User: How does a small binder grip a site where greasy side chains sit among charged ones, mostly on loops and strands? The target is a DUF3990 domain-containing protein from a Poribacteria bacterium.

Target sequence: MYLYHGSKQSFPTLKKRQAHAPPGRPPEEALDAIYLTPDFLFAFACAARPPGTSDMDLIKRLISFDNPDQFDPDETVYIYFVDLTKISDDKKIYIDPWQVAVTENEIIPDKVETYKAGDLWKYYRLVDNWD

Starting minibinder, 71 residues: GKITPEELKRYLAVVLDIAKLFWAVKAGLEIKDINVELEYDPKTKIVTAREVNHGNYFTIDLDKGTAKIYN

Predicted complex (target, then binder):
């Protein structure tokens, strides 16, 4: 059973880093941690999104970009697979259905898959206005 | 926004899938061993997903795309 991490960068290992969260978000979203998700498509969107802020509806699979002109569909994205059983329970913080903060210093992923950022449109619809 | 009956069926299926994943991951169990009941309030467009064996639940607001977890 896997958890996922999406990135535009190729890493030999995942290392914890200080996260930042807007005001009003749970404090667990701003930890020094490795952030993983059980939702492959959420990890994919996190990797594929352009610079700046992206807003997502993870039920309807809708996404918007602050900087849509910076989206590069030909860019390579990496999805890291982490076996849940290799992470001690006391090192996992379950924030919500999409977010698990892992407080290990470093994780060796079990595998890595590569995709093109443009594959995002197989799963998400771009929106300009959140009605 | 309005949610059509066909769209609602799709959205509830997604909520069910993510709820089973979430509790399977948290409990260290297989997805097939997780039982989830969904309740939907059409006035508020809030879905409640409840894991049957432990009574833990979360809610998802289909308009805002937000979740709240209750233990």
């Amino acid at each position: 059973m896997y958890l996922y991490h999406g990135s535009k960068q190729s890493f030999p290992t995942l290392k914890k880093r200080q996260a930042h969260a807007p005001p009003g978000r749970p404090p667990e979203e701003a930890l020094d941690a490795i952030y993983l998700t059980p939702d492959f498509l959420f990890a994919f969107a996190c990797a594929a999104r352009p610079p700046g802020t992206s807003d997502m509806d993870l039920i309807k699979r809708l996404i918007s970009f602050d900087n849509p002109d910076q989206f590069d569909p030909d860019e390579t994205v990496y999805i890291y697979f982490v076996d849940l059983t290799k992470i001690s329970d006391d090192k996992k913080i379950y924030i919500d259905p999409w977010q698990v903060a892992v407080t290990e210093n470093e994780i060796i992923p079990d595998k890595v898959e590569t995709y093109k950022a443009g594959d995002l449109w197989k799963y998400y619809r771009l929106v300009d206005n959140w009605d | 926004g309005k949610i059509t009956p066909e769209e609602l069926k799709r959205y509830l299926a997604v909520v069910l899938d993510i709820a089973k994943l979430f509790w399977a991951v948290k409990a260290g169990l297989e997805i097939k061993d997780i039982n989830v009941e969904l309740e939907y309030d059409p006035k508020t467009k809030i879905v409640t997903a409840r894991e049957v064996n432990h009574g833990n639940y979360f809610t998802i607001d289909l308009d805002k795309g937000t979740a709240k977890i209750y233990n």

Reply: It has to cover the nonpolar surfaces without cutting the neighbouring charges off from water. All structures and outcomes here are computed, and none comes from a laboratory measurement. Each mutant is compared with the baseline, meaning the best design so far.

User: The binder's Thr4, in a loop, has no lasting target contact, while Ala67 on strand 4 grazes the target's Pro97 and Trp98. Does T4S+A67I make this binder stickier?

Reply: No, it is predicted to be about equally sticky, so the baseline stays. Ser4 remains off the interface. Ile67 rests against Pro97 and Trp98, but the pair of mutations brings no clear benefit.

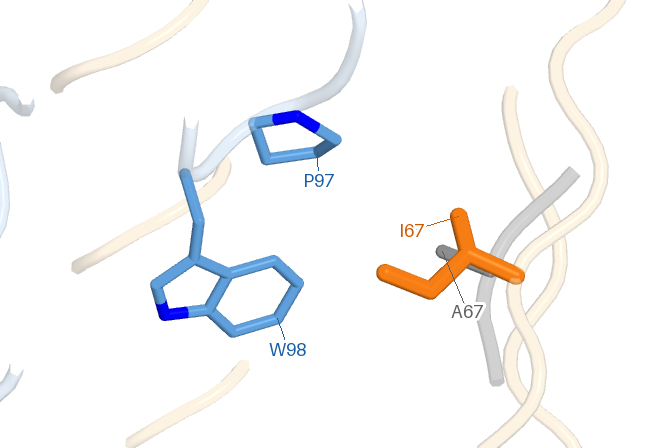
A67I beside target Pro97 and Trp98, with the old side chain gray, the new one orange and target residues blue. Only one of the repeated predictions is pictured each time, with dashes for its possible hydrogen bonds; some don't hold up in repeat predictions, and the text doesn't count them.

User: Val25 on the binder's helix touches target Met1, Leu3, Leu84 and Tyr94, and binder Leu62 makes a backbone hydrogen bond to target Lys60. Would V25I+L62A be stronger or weaker?

Reply: Weaker, by prediction, with no reliable placement on the target. Isoleucine may crowd a snug spot, or alanine may loosen the loop that makes the hydrogen bond.

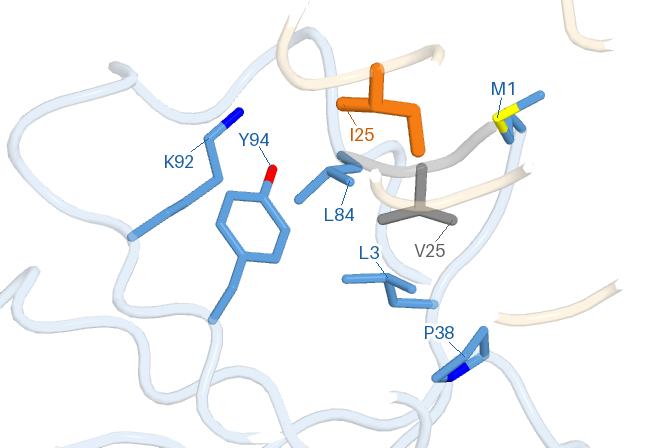
V25I with target Met1, Leu3, Leu84 and Tyr94.

User: The binder's helical Phe22 lies against target Tyr94, Asp96 and Pro97. Quick check on F22E: gain, loss, or wash?

Reply: A predicted loss, and the binding arrangement is uncertain. The likely cost is trading a nonpolar ring for a negative charge near Asp96.

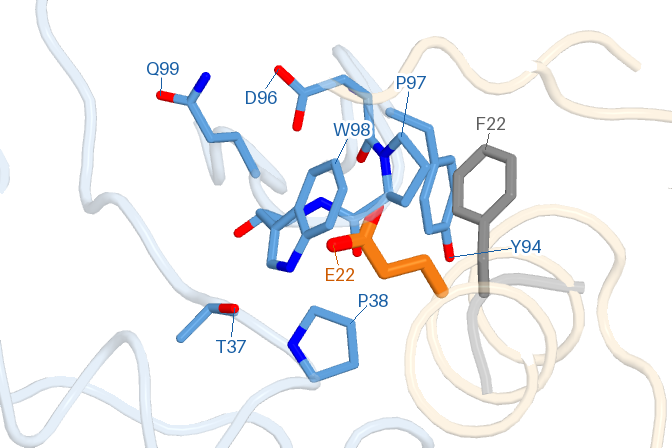
F22E laid onto the baseline pose, near target Tyr94, Asp96 and Pro97.

User: Tyr11, earlier in that helix, leans on target Ile59 and Lys60. Does Y11F make the binder stickier?

Reply: No, it is modelled as less sticky, with no dependable contacts to inspect. Only the hydroxyl is removed, which suggests that a polar tip suits this spot, though tyrosine's packing contacts don't show why.

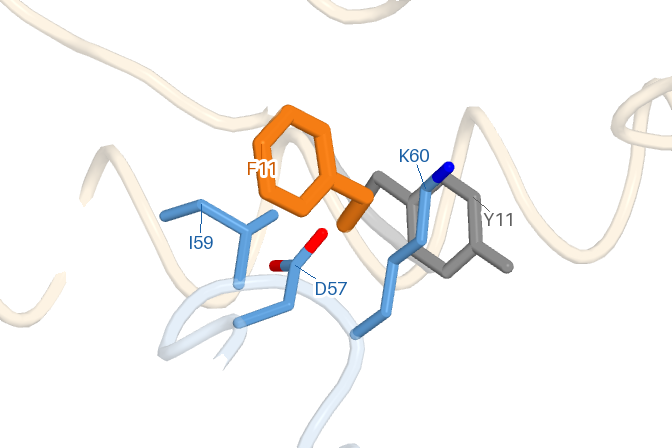
Y11F overlaid on the baseline pose, with target Asp57, Ile59 and Lys60.

User: One turn along, binder Val15 also touches target Ile59. Would you call V15F stronger or weaker?

Reply: Weaker is the expectation, and no convincing complex emerges. The ring is probably too bulky for the space between the helix and the target loop.

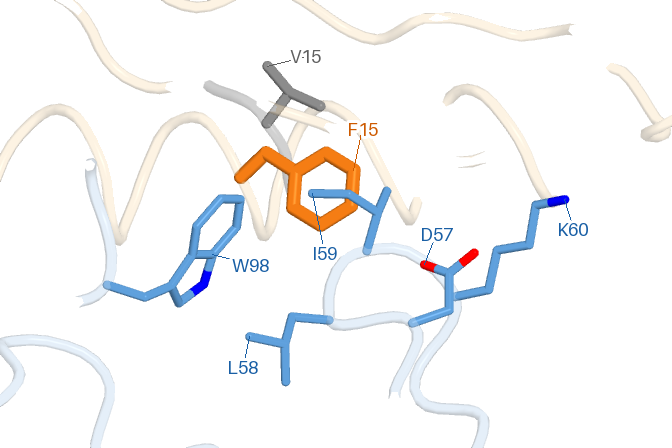
V15F placed on the baseline pose, near target Leu58, Ile59 and Trp98.

User: The binder's helical Lys26 rests on target Tyr94. Is K26L a gain, loss, or wash?

Reply: A computed loss, leaving the binder's position unsettled. Lysine can lay its flexible chain along a ring while keeping its charge in water, which the shorter, neutral leucine presumably cannot mimic.

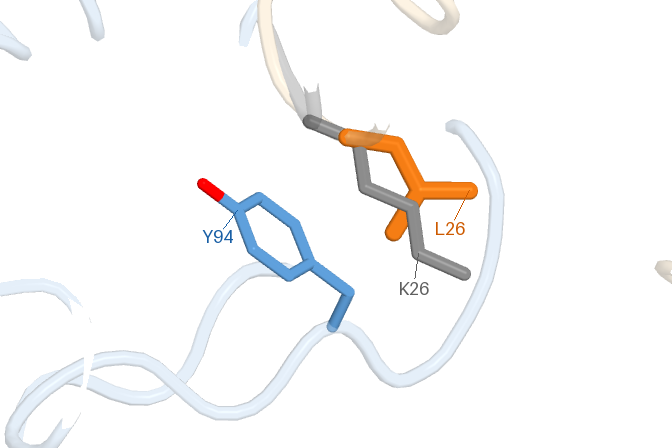
K26L beside target Tyr94.

User: Phe58, on the binder's strand 3, contacts target Pro97. Does F58K make it stickier?

Reply: No, less sticky in the prediction, and the docking is uncertain. Aromatic faces stack well against proline, and lysine likely gives up that fit.

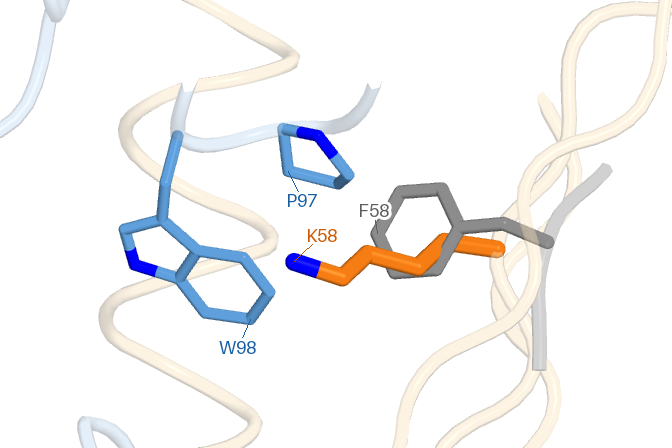
F58K laid onto the baseline pose, with target Pro97 and Trp98.

User: Back to binder Val25, among target Met1, Leu3, Leu84 and Tyr94. Would V25W be stronger or weaker?

Reply: Predicted weaker, without a trustworthy bound structure. This patch is nonpolar, but it probably lacks room for tryptophan. Crowding would also fit the earlier mutant containing Ile25.

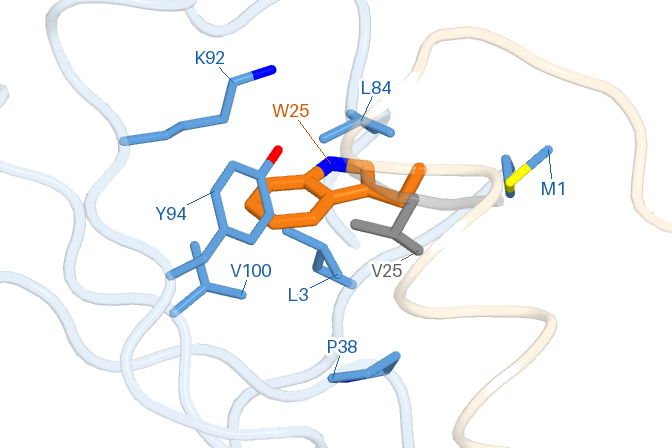
V25W overlaid on the baseline pose, among target Met1, Leu3, Leu84 and Tyr94.

User: F22I keeps the binder nonpolar where Phe22 meets target Tyr94, Asp96 and Pro97. Gain, loss, or wash?

Reply: A modelled loss, with no clear way of docking. Being greasy seems insufficient here, since branched isoleucine lacks phenylalanine's reach and flat face.

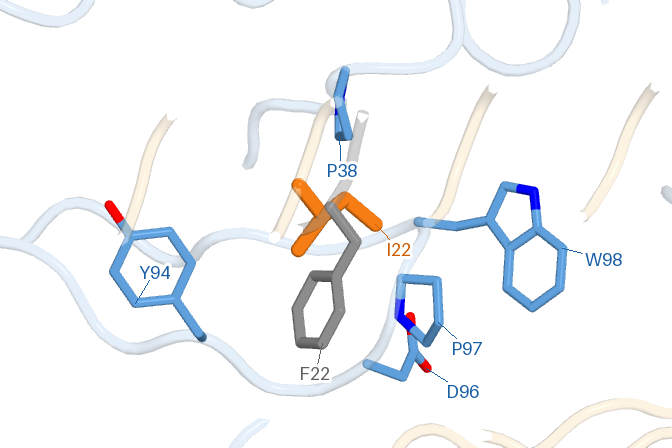
F22I placed on the baseline pose, near target Tyr94, Asp96 and Pro97.

User: The binder's helical Ile18 touches target Asp39 and Trp98, and its Leu62 has that backbone bond to target Lys60. Does I18T+L62K make it stickier?

Reply: No, it is expected to be less sticky, and its contacts are unresolved. Lysine might unsettle the binder loop, but this mutant alone cannot separate the two mutations.

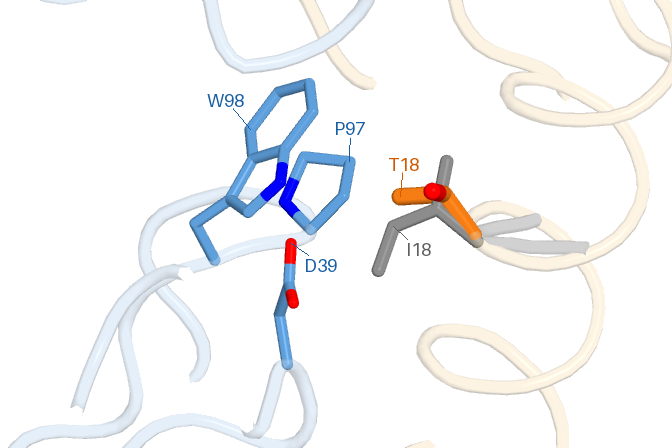
I18T laid onto the baseline pose, with target Asp39, Pro97 and Trp98.

User: Binder Ala67 only brushes target Pro97 and Trp98. Would A67Y give a stronger or weaker binder?

Reply: Neither; predicted binding is comparable, so the starting design remains the baseline. Tyr67 hydrogen-bonds to target Asp96 and lies against it and Trp98. The new bond may only repay the cost of displacing water.

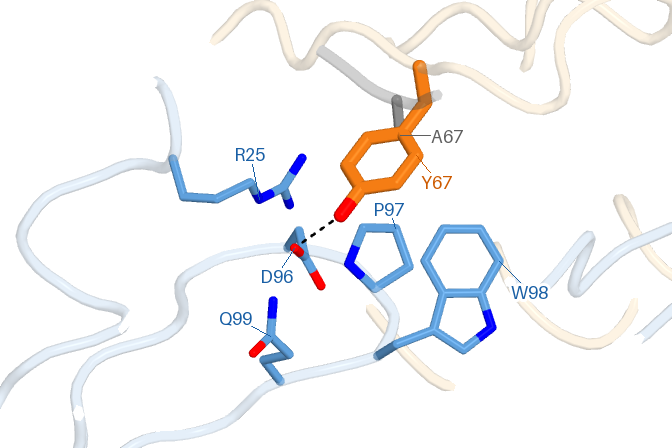
A67Y with target Asp96, Pro97 and Trp98.

User: Binder Ile18 meets target Asp39 and Trp98, while Ile60 on strand 3 meets target Ile59. Quick check on I18T+I60V: gain, loss, or wash?

Reply: A predicted gain, and this becomes the baseline. Thr18 keeps Trp98 but leaves Asp39, and Val60 still touches Ile59. Withdrawing a greasy group from a carboxylate may help, as may a less crowded fit, but neither mutation can take sole credit. Since Thr18 is acceptable here, suspicion in the earlier pair shifts toward L62K.

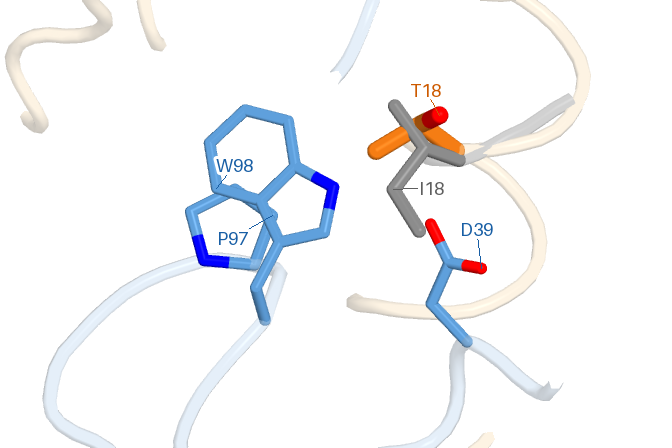
I18T beside target Asp39, Pro97 and Trp98.

User: Trp23 on the binder's helix makes no consistent contact with the target. Does W23F make the binder stickier?

Reply: Yes, it is predicted to be far stickier, and the mutation is carried forward. Phe23 also stays off the target. Elsewhere, binder Ile69 gains contact with target Tyr94 and Ile95, while binder Val25 loses a backbone hydrogen bond it had to Tyr94. The smaller ring may let the binder's helix and sheet settle differently, improving the fit indirectly.

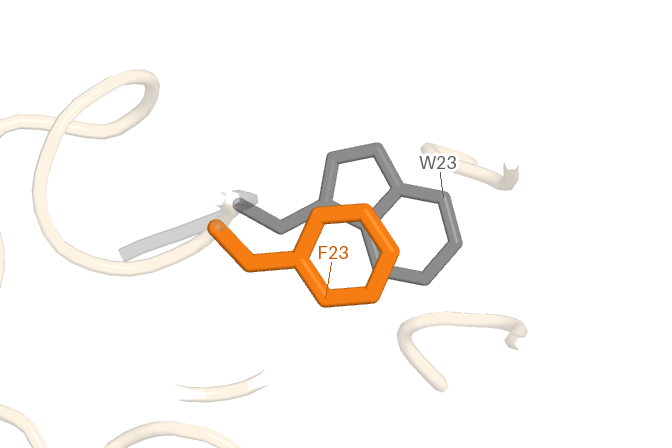
W23F, with no target residue near enough to draw.

User: Binder Lys2, in the opening loop, also has no regular target partner. Would K2V be stronger or weaker?

Reply: Weaker, as computed, so lysine stays. Val2 finds no partner either, and the contacts don't explain the result.

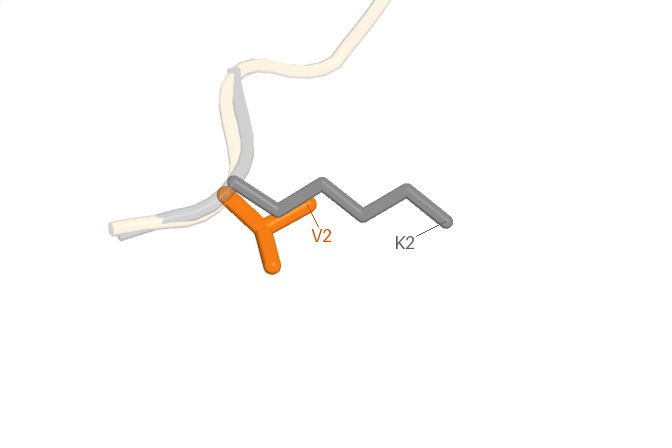
K2V, with no target residue within drawing range.

User: Binder Lys26 still lies against target Tyr94. Is K26E a gain, loss, or wash?

Reply: A large predicted loss, with no credible bound arrangement. Glutamate shortens the nonpolar stretch and reverses the charge, perhaps unfavorably near the target strand carrying Asp96. Together with K26L, this suggests that lysine's length, positive charge or both matter.

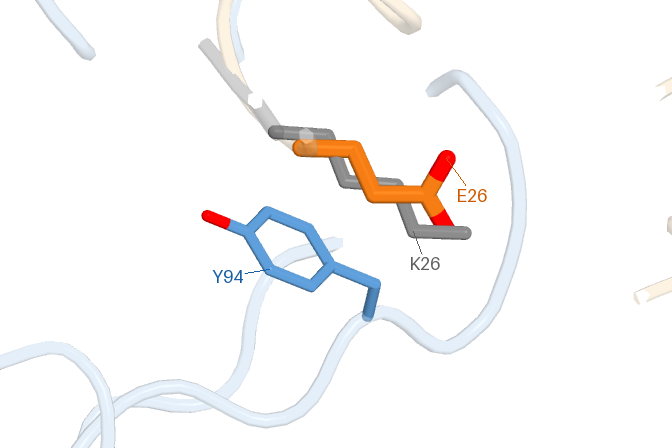
K26E beside target Tyr94.

User: Asp17 on the binder's helix has no persistent target contact. Does D17E make it stickier?

Reply: Yes, stickier by prediction, and it joins the baseline. Glu17 doesn't engage the target either, and binder Val25 loses its packing against target Tyr94, so the contacts offer no explanation. Glutamate generally suits helices better than aspartate and may steady this one.

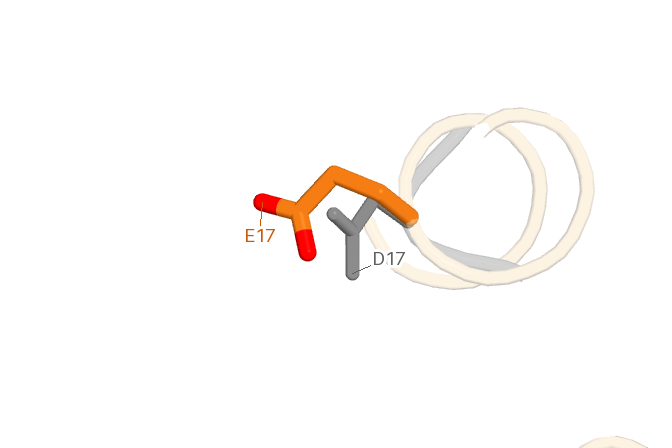
D17E, with no target residue close enough to show.

User: In this baseline, binder Phe22 touches target Tyr94 and Pro97. Would you call F22W stronger or weaker?

Reply: Far weaker in the prediction, so phenylalanine stays. Trp22 keeps those partners and also reaches target Asp96. The larger ring may wedge the surfaces apart or shield that carboxylate from water, so touching more of the target need not help.

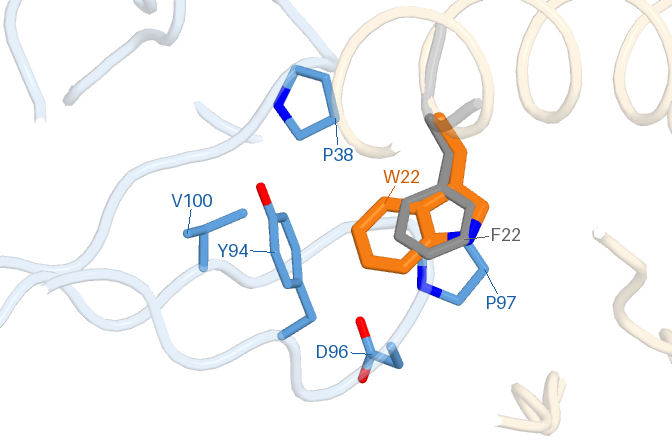
F22W with target Tyr94, Asp96 and Pro97.

User: Which design comes out best overall?

Reply: The one carrying D17E+I18T+W23F+I60V. It is predicted to bind far better than the start, and its interface is modelled with confidence.

Its sequence: GKITPEELKRYLAVVLETAKLFFAVKAGLEIKDINVELEYDPKTKIVTAREVNHGNYFTVDLDKGTAKIYN

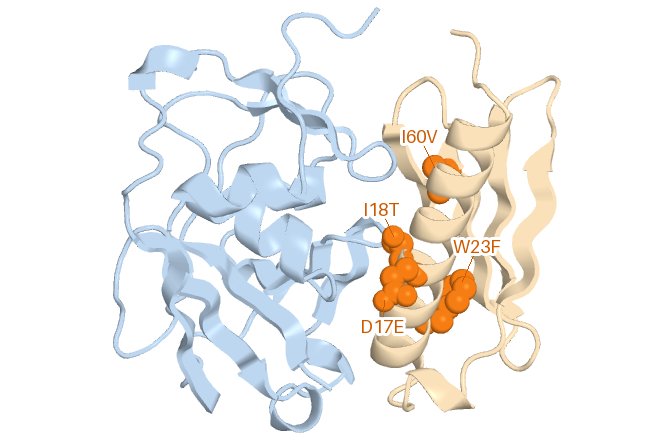
The whole final complex, with the target pale blue, the binder pale orange and side chains that differ from the start as orange spheres.

User: What does this target want from a binder?

Reply: The predictions favor closely sized, mostly nonpolar side chains over three patches. Around target Ile59 and Lys60, they favor binder Tyr11 with its hydroxyl, compact valines at 14, 15 and 60, and Leu62 with its backbone hydrogen bond. Val14 is never varied, and positions 60 and 62 change only in pairs, so those preferences are less certain.

Along target Tyr94 to Trp98, they favor phenylalanine at binder positions 22 and 58 against Pro97, and Lys26 against Tyr94. Binder Thr18 meets Trp98, and Ile69 spans Tyr94 through Pro97. Alanine suffices at 67, where larger residues show no clear advantage.

At target Met1, Leu3, Pro38 and Leu84, they favor a small binder Val25, with Ile31 also covering Met1. Away from the interface, binder Phe23 and Glu17 are favored, possibly for supporting the fold, and Lys2 is best kept.

The predictions argue against large rings at binder positions 15 and 25, a charged, branched or oversized replacement for Phe22, lysine at 58, and leucine or glutamate at 26.